Q: What are the target and the starting binder?

A: The target, a stress responsive protein from Streptomyces sp. CB01881, is: MQDHWSHGGTLRHRRGPGTGPRRSGIQRRDGAVPSFEEKAMIFHINRLTPKPDLSEEQLKACLDLLRQVGETCPAVKSYVVGPHPTGGFAYGAVFVIEDLDGYHEYLNHPAHVRLELEGIGYLARFEAFDITDSADPEIKAKIEQVQARHFAEHPEIAALVAQAASFTRPGGEDTTTPSS

The starting design, a 73-residue minibinder, is: SVLDFVLKAKEMSAEELKEGVKISKKIIKILEKEVDKLEKAGDKEKAEIAEKALFMVKTAYNVHKIFYIAKLD

Co-folded model of the target and the binder:
Amino acid sequence: MQDHWSHGGTLRHRRGPGTGPRRSGIQRRDGAVPSFEEKAMIFHINRLTPKPDLSEEQLKACLDLLRQVGETCPAVKSYVVGPHPTGGFAYGAVFVIEDLDGYHEYLNHPAHVRLELEGIGYLARFEAFDITDSADPEIKAKIEQVQARHFAEHPEIAALVAQAASFTRPGGEDTTTPSS
Amino acid sequence: SVLDFVLKAKEMSAEELKEGVKISKKIIKILEKEVDKLEKAGDKEKAEIAEKALFMVKTAYNVHKIFYIAKLD
């Protein structure tokens, strides 16, 4: 099964809530850990379908807003933007972020603020979510709060995302803070 | 405007925000049922009115929840 996910792999096969990535025994073994400890990361994923009436130049501008975040934001360690040929969305993006401090920096970076202000209007459909191997049982709530604080600090963005999240389609859960 | 509402929500207390989340969530459930009923009945005009109301209440829910979550410590 997973051998067939080589182009794009579904990001929907999460391990379920409350099942963190490997929770190695968190003990104070200061001398035993450094070279073999896996570094927890946050993979921020966007899936999107542009509006059908965009010109080629508008579509390129939409995708370039995503690329500019990856190119200019130091908190983004690696990124991919491209076609998402399965699953009911046209394009996808992955942003690799080191931790919650990096996530905060990513959200508030000028390139990301521009993406939110200029990019939401291009979209017919949008979904954002995170995948992480953090052992922190509160990681979901912490990510949600970082997102909410970002929106609260940017009233114009909060207005746009609150309206975008009001579409009937399923970004589909009870969260009021859709990630971009 | 939605921006005006956001600016008002920014000044609301956590208790007011929490109450807004609860109330708007209840109204959303009522309106979702009403939209489904009207669509099944083929009443396009009333369905559109109910859908606009649903959009407005979902937007209010999202704004209240954003600011409520932002105030959690």

Q: Where do they meet?

A: All structures and binding outcomes here are computed, not measured. The site is a largely helical stretch of the target, from about Q145 to F167, and the loop after it. The binder's third helix lies along this stretch, while V2, L3, V6 and L7 of its first helix cover the patch around target P155 and A159. Salt bridges join binder K25 to target D174 and binder D73 to target R149. Each variant is compared with the template, meaning the best design so far.

Q: What does A70→S do?

A: It is predicted to be strongly deleterious. A70, late in the third helix, nestles against the target's A148 and R149, with a backbone hydrogen bond to R149. The serine variant has no reliable placement on the target. A hydroxyl is probably costly to bury where a methyl group fits snugly.

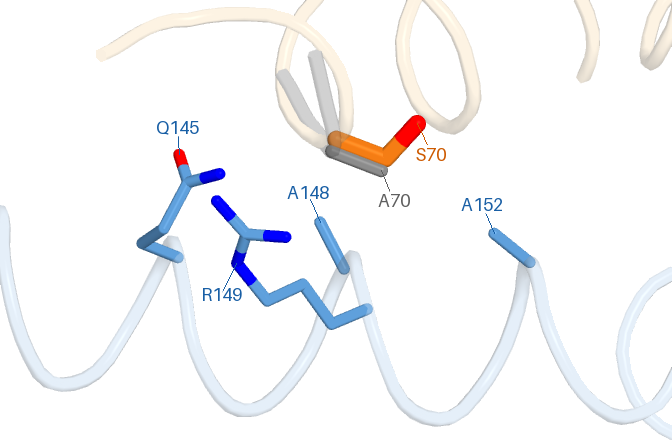
A70→S beside target Q145, A148, R149 and A152, with the old side chain gray, the new one orange and target residues blue. In every panel, a dashed line is a polar contact in that particular model; the discussion ignores those that don't recur across predictions.

Q: And T59→S/K65→R?

A: This pair is also predicted to be strongly deleterious. In the third helix, T59 contacts the target's A162 and Q163 and hydrogen-bonds to S166, while K65 bonds to the backbone of target D174. No dependable complex emerges afterwards. Serine lacks threonine's methyl group and arginine is bulkier than lysine, but either substitution could be responsible.

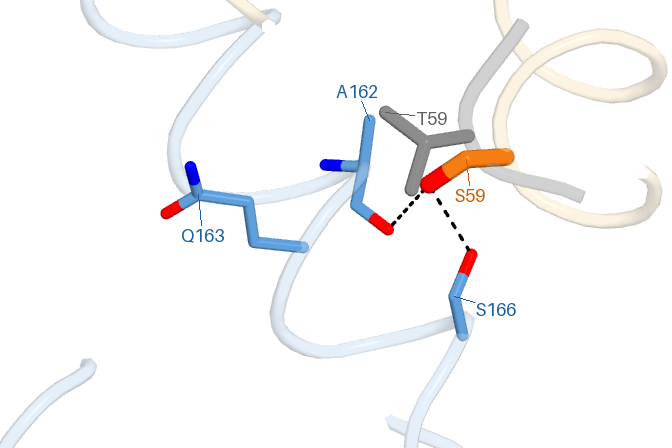
T59→S with target A162, Q163 and S166.

Q: How does F55→M/D73→A fare?

A: The prediction is strongly deleterious. The F55 ring spans the target's Q163, S166 and F167, whereas methionine keeps only F167. At the binder's tip, alanine gives up the salt bridge to target R149. Hydrogen bonds from binder T59 and N62 to target S166 also go, as does the K25 bridge. The ring may brace this region, though its role is not isolated.

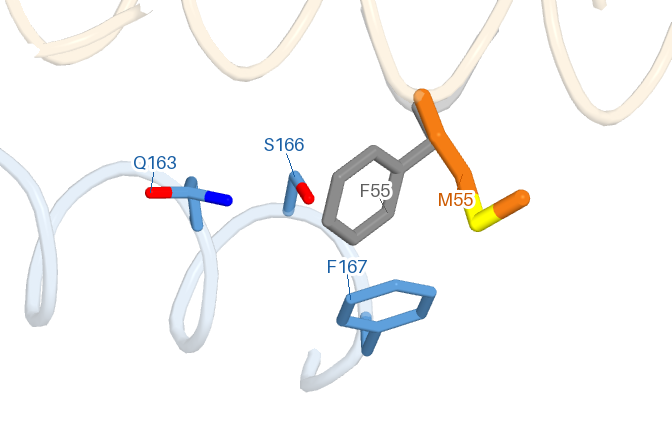
F55→M with target Q163, S166 and F167.

Q: What about V2→T?

A: It is predicted to be strongly deleterious. V2, at the start of the first helix, rests against the target's A159 and Q163, and with threonine the binder finds no convincing position. The side chains have nearly the same shape, so replacing a methyl with a hydroxyl is the likely problem.

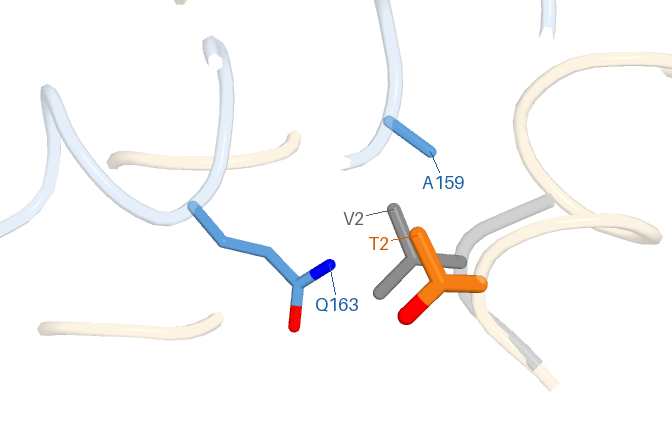
V2→T overlaid on the template's pose, with target A159 and Q163.

Q: What comes of Y61→F/K65→E?

A: Together they are predicted to be strongly deleterious, leaving no trustworthy pose. Y61, in the third helix, only grazes the target's D174 and T176, and phenylalanine removes its hydroxyl. Glutamate at binder position 65 cannot donate lysine's hydrogen bond and may be repelled by D174. That is a plausible cause, but the effects are not separated.

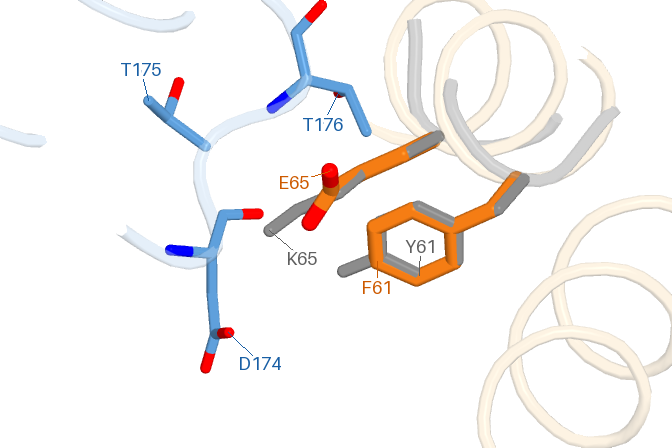
Y61→F/K65→E overlaid on the template's pose, with target D174, T175 and T176.

Q: And L7→Y/K58→R?

A: This variant is predicted to be beneficial and becomes the template. Tyrosine lies against the target's P155, as leucine did, and arginine retains lysine's contact with target S166. Aromatic rings often sit well on proline, and arginine offers a broader surface, but the partners are unchanged and neither substitution can be credited alone. The binder's K25 and D73 salt bridges disappear, suggesting that they are dispensable.

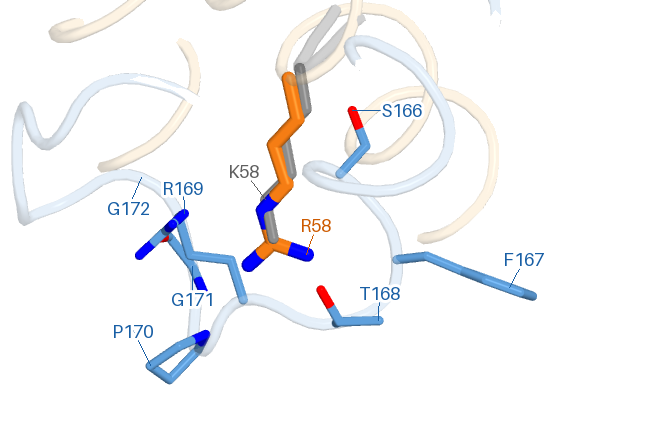
K58→R with target S166, F167 and the stretch from T168 to G172.

Q: What does L3→M do?

A: It is predicted to be deleterious. In the first helix, both side chains touch the target's P155 and E156, so no lost contact accounts for the result. Branched leucine may fill the space better than flexible methionine.

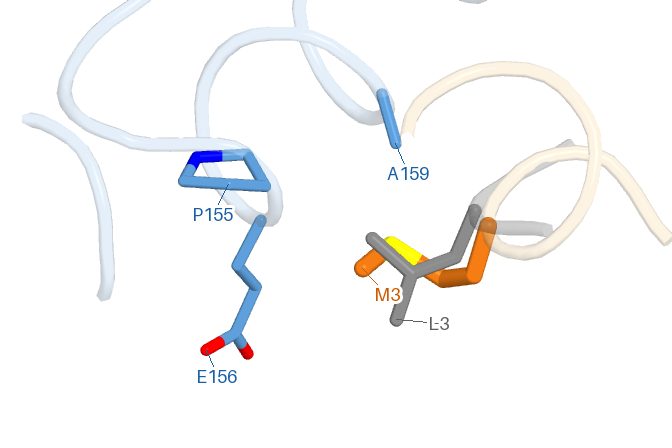
L3→M with target P155, E156 and A159.

Q: How about E32→D/I69→G?

A: A strongly deleterious effect is predicted, with no reliable docking. E32, in the second helix, sits near the target's E173, and aspartate keeps that like charge. I69 leans on target Q145 and A148 and makes a backbone hydrogen bond to Q145. Glycine removes its side chain and tends to loosen helices, making it the likelier, though unproven, cause.

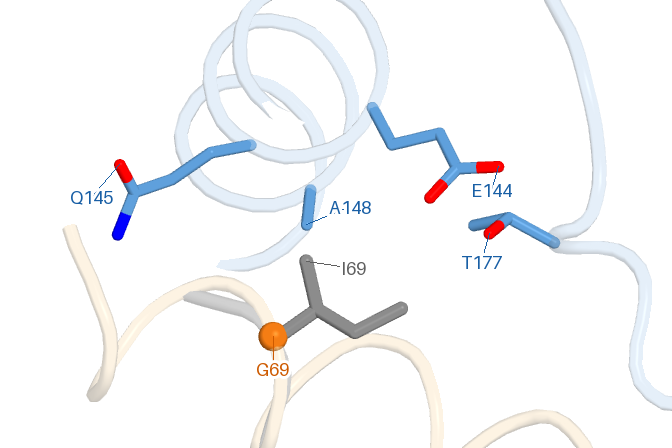
I69→G overlaid on the template's pose, with target E144, Q145, A148 and T177.

Q: And R58→T/F67→T?

A: The pair is predicted to be strongly deleterious. In the third helix, R58 reaches the target's S166 and F67 covers its A152. With both threonines, the binder's placement becomes uncertain. These short, branched side chains probably offer too little surface and suit a helix less well, though their shares of the loss are unknown.

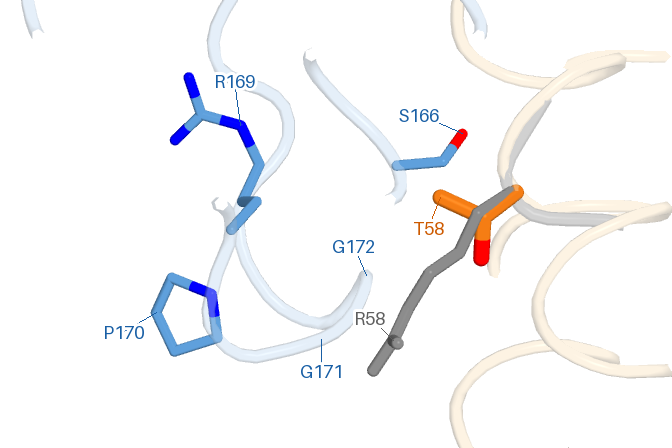
R58→T overlaid on the template's pose, with target S166 and R169 through G172.

Q: What happens with V2→N?

A: It is predicted to be strongly deleterious. Valine's fit against the target's A159 and Q163 gives way to no dependable pose. Threonine and asparagine differ in shape but are both polar, which suggests that this position needs a nonpolar side chain.

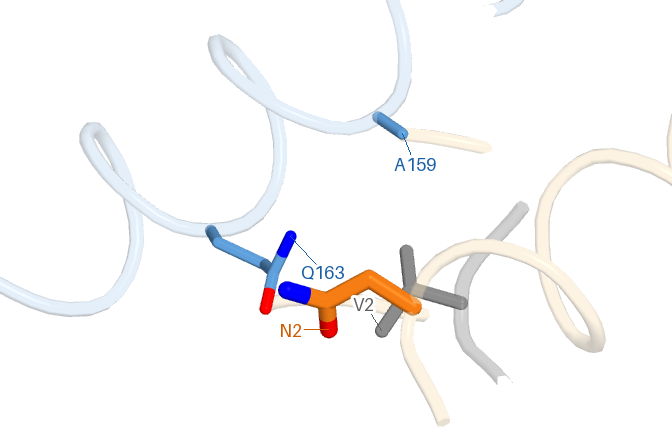
V2→N overlaid on the template's pose, with target A159 and Q163.

Q: What about K65→G?

A: This one is predicted to be neutral, and the template stays. K65 has no stable target contact in this template, and glycine only brushes the target's R169. The binder shifts: its Y61 gains a hydrogen bond to R169 and its N62 meets target F167, while F55 and R58 leave target S166 and T59 leaves target Q163. These gains and losses may cancel.

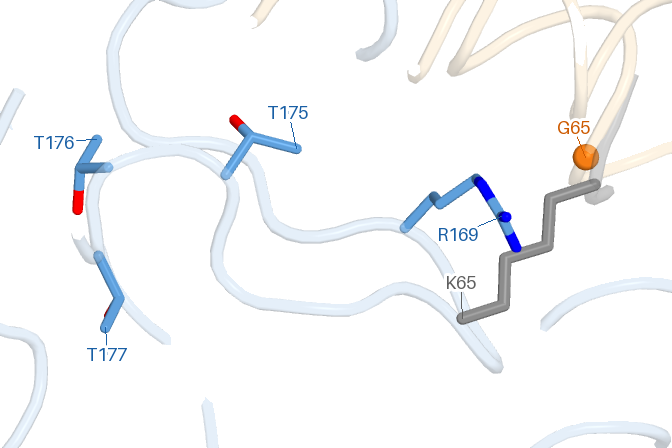
K65→G with target R169, T175, T176 and T177.

Q: And D36→E?

A: It is predicted to be beneficial and is carried forward. Neither side chain at this second-helix position holds a target contact, so the interface offers no explanation. Glutamate keeps the charge and generally favors helices more than aspartate, which might steady the binder.

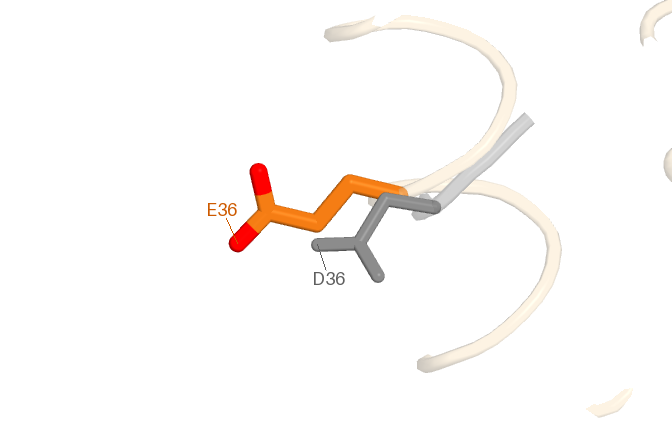
D36→E, with no target residue near enough to be drawn.

Q: How does L3→N/F67→W turn out?

A: It is predicted to be strongly deleterious, and no credible complex forms. In the template, L3 touches the target's P155, E156 and A159, and F67 sits over its A152. Asparagine brings a polar amide to a mostly nonpolar patch, while tryptophan may be too bulky. Either could account for the loss.

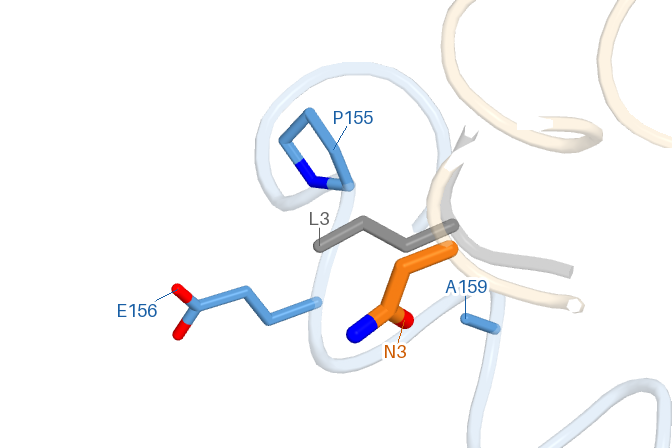
L3→N overlaid on the template's pose, with target P155, E156 and A159.

Q: What about K52→M/R58→K?

A: The predicted effect is strongly deleterious, and the binder adopts a different pose. K52, in the third helix, has no lasting target contact, but methionine meets the target's R47, H84 and G92, outside the original site. Lysine at position 58 lacks arginine's contact with target S166. The starting design uses the original site with K58, so the new hydrophobic surface may be drawing the binder away, though this is not isolated.

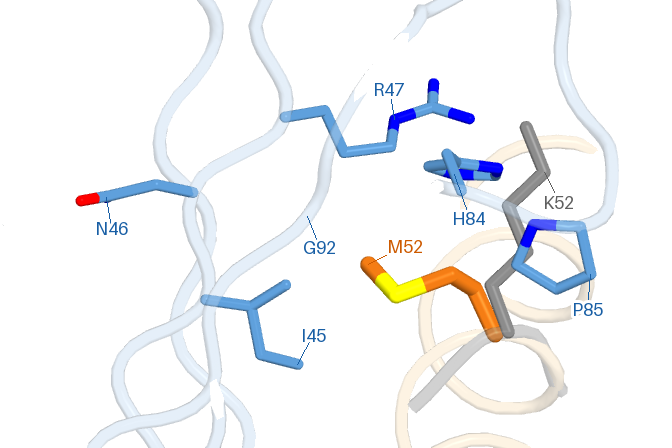
K52→M with target I45, N46, R47, H84, P85 and G92, the template overlaid on the variant's pose.

Q: And E32→T/L72→V?

A: This variant is predicted to be deleterious. E32 skims the target's P170 and G171, and threonine skims only P170. In the binder's tail, L72 makes backbone hydrogen bonds to target Q145 and R149, while valine keeps only the one to Q145. Its branching near the backbone may reposition the tail, but threonine could also weaken the second helix.

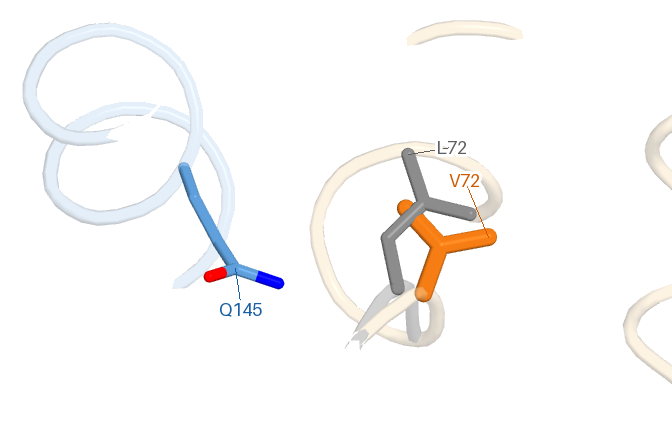
L72→V with target Q145.

Q: What does K65→H do?

A: It is predicted to be neutral and is not kept. Lysine's faint contact with the target's T175 and T176 becomes an equally faint one with its E144, and binder R58 comes near the like-charged target R169. As with glycine, the side chain here seems to contribute little.

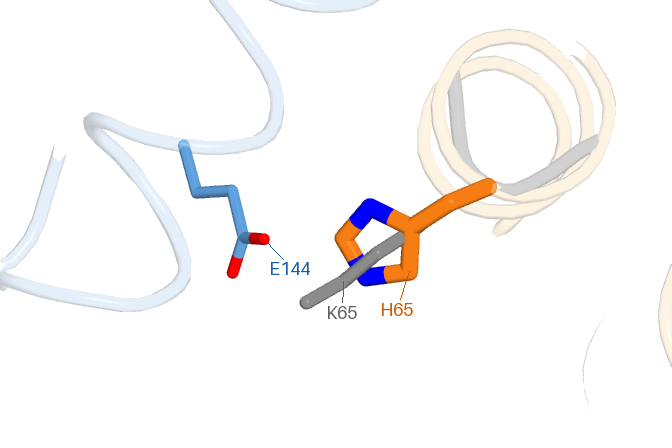
K65→H with target E144, the template overlaid on the variant's pose.

Q: And A53→E/A60→M?

A: The pair is predicted to be beneficial and becomes the template. Neither of these third-helix positions has a consistent target contact before or after, so contacts do not explain the gain. Either substitution might support the binder's own fold.

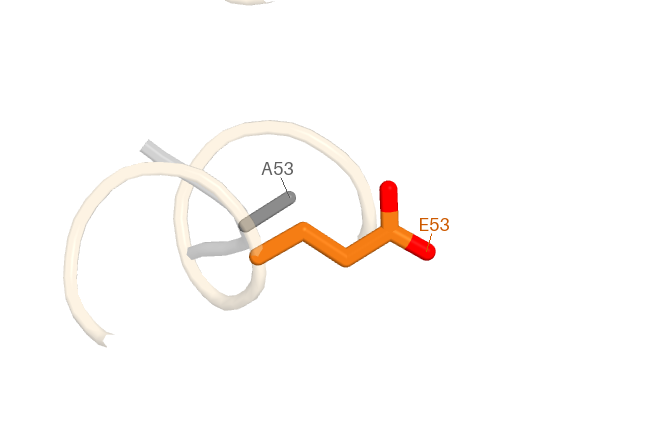
A53→E, with no target residue near enough to be drawn.

Q: Which design is best overall?

A: The one carrying L7→Y/D36→E/A53→E/K58→R/A60→M. It has a confidently modelled interface, with the K25 bridge to target D174 present again, and is predicted to bind far better than the starting design. Its sequence is: SVLDFVYKAKEMSAEELKEGVKISKKIIKILEKEVEKLEKAGDKEKAEIAEKELFMVRTMYNVHKIFYIAKLD

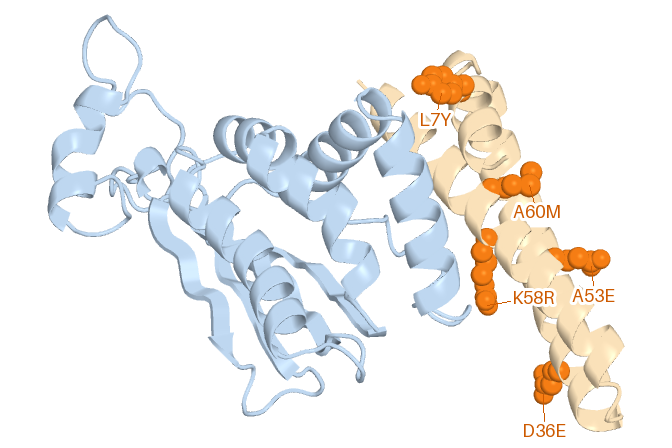
The final complex, with the target pale blue, the binder pale orange and side chains that differ from the start as orange spheres.

Q: What does this target want from a binder?

A: The predictions favor close nonpolar contact along the target's helical stretch. Single substitutions give the clearest guidance: keep valine at binder position 2 against target A159 and Q163, leucine at 3 against P155 and E156, and alanine at 70 against A148 and R149.

The modelled interface also rests on the binder's aromatic F55 and F67, its aliphatic V6, I66 and I69, and the backbone of L72. Binder T59 and N62 supply hydrogen bonds to target S166. Here the support comes from contacts and paired substitutions, so it is less direct. Binder Y7 and R58 are favored as a pair, and E36 and the E53/M60 pair appear to help without steady target contact. Position 65 tolerates glycine or histidine, and the D73 salt bridge seems optional.

The predictions argue against polar side chains at binder positions 2 and 70 and methionine at 3. More tentatively, avoid shrinking the third helix's contact residues, enlarging F67, placing an acid at 65 near target D174, or adding hydrophobic surface at 52.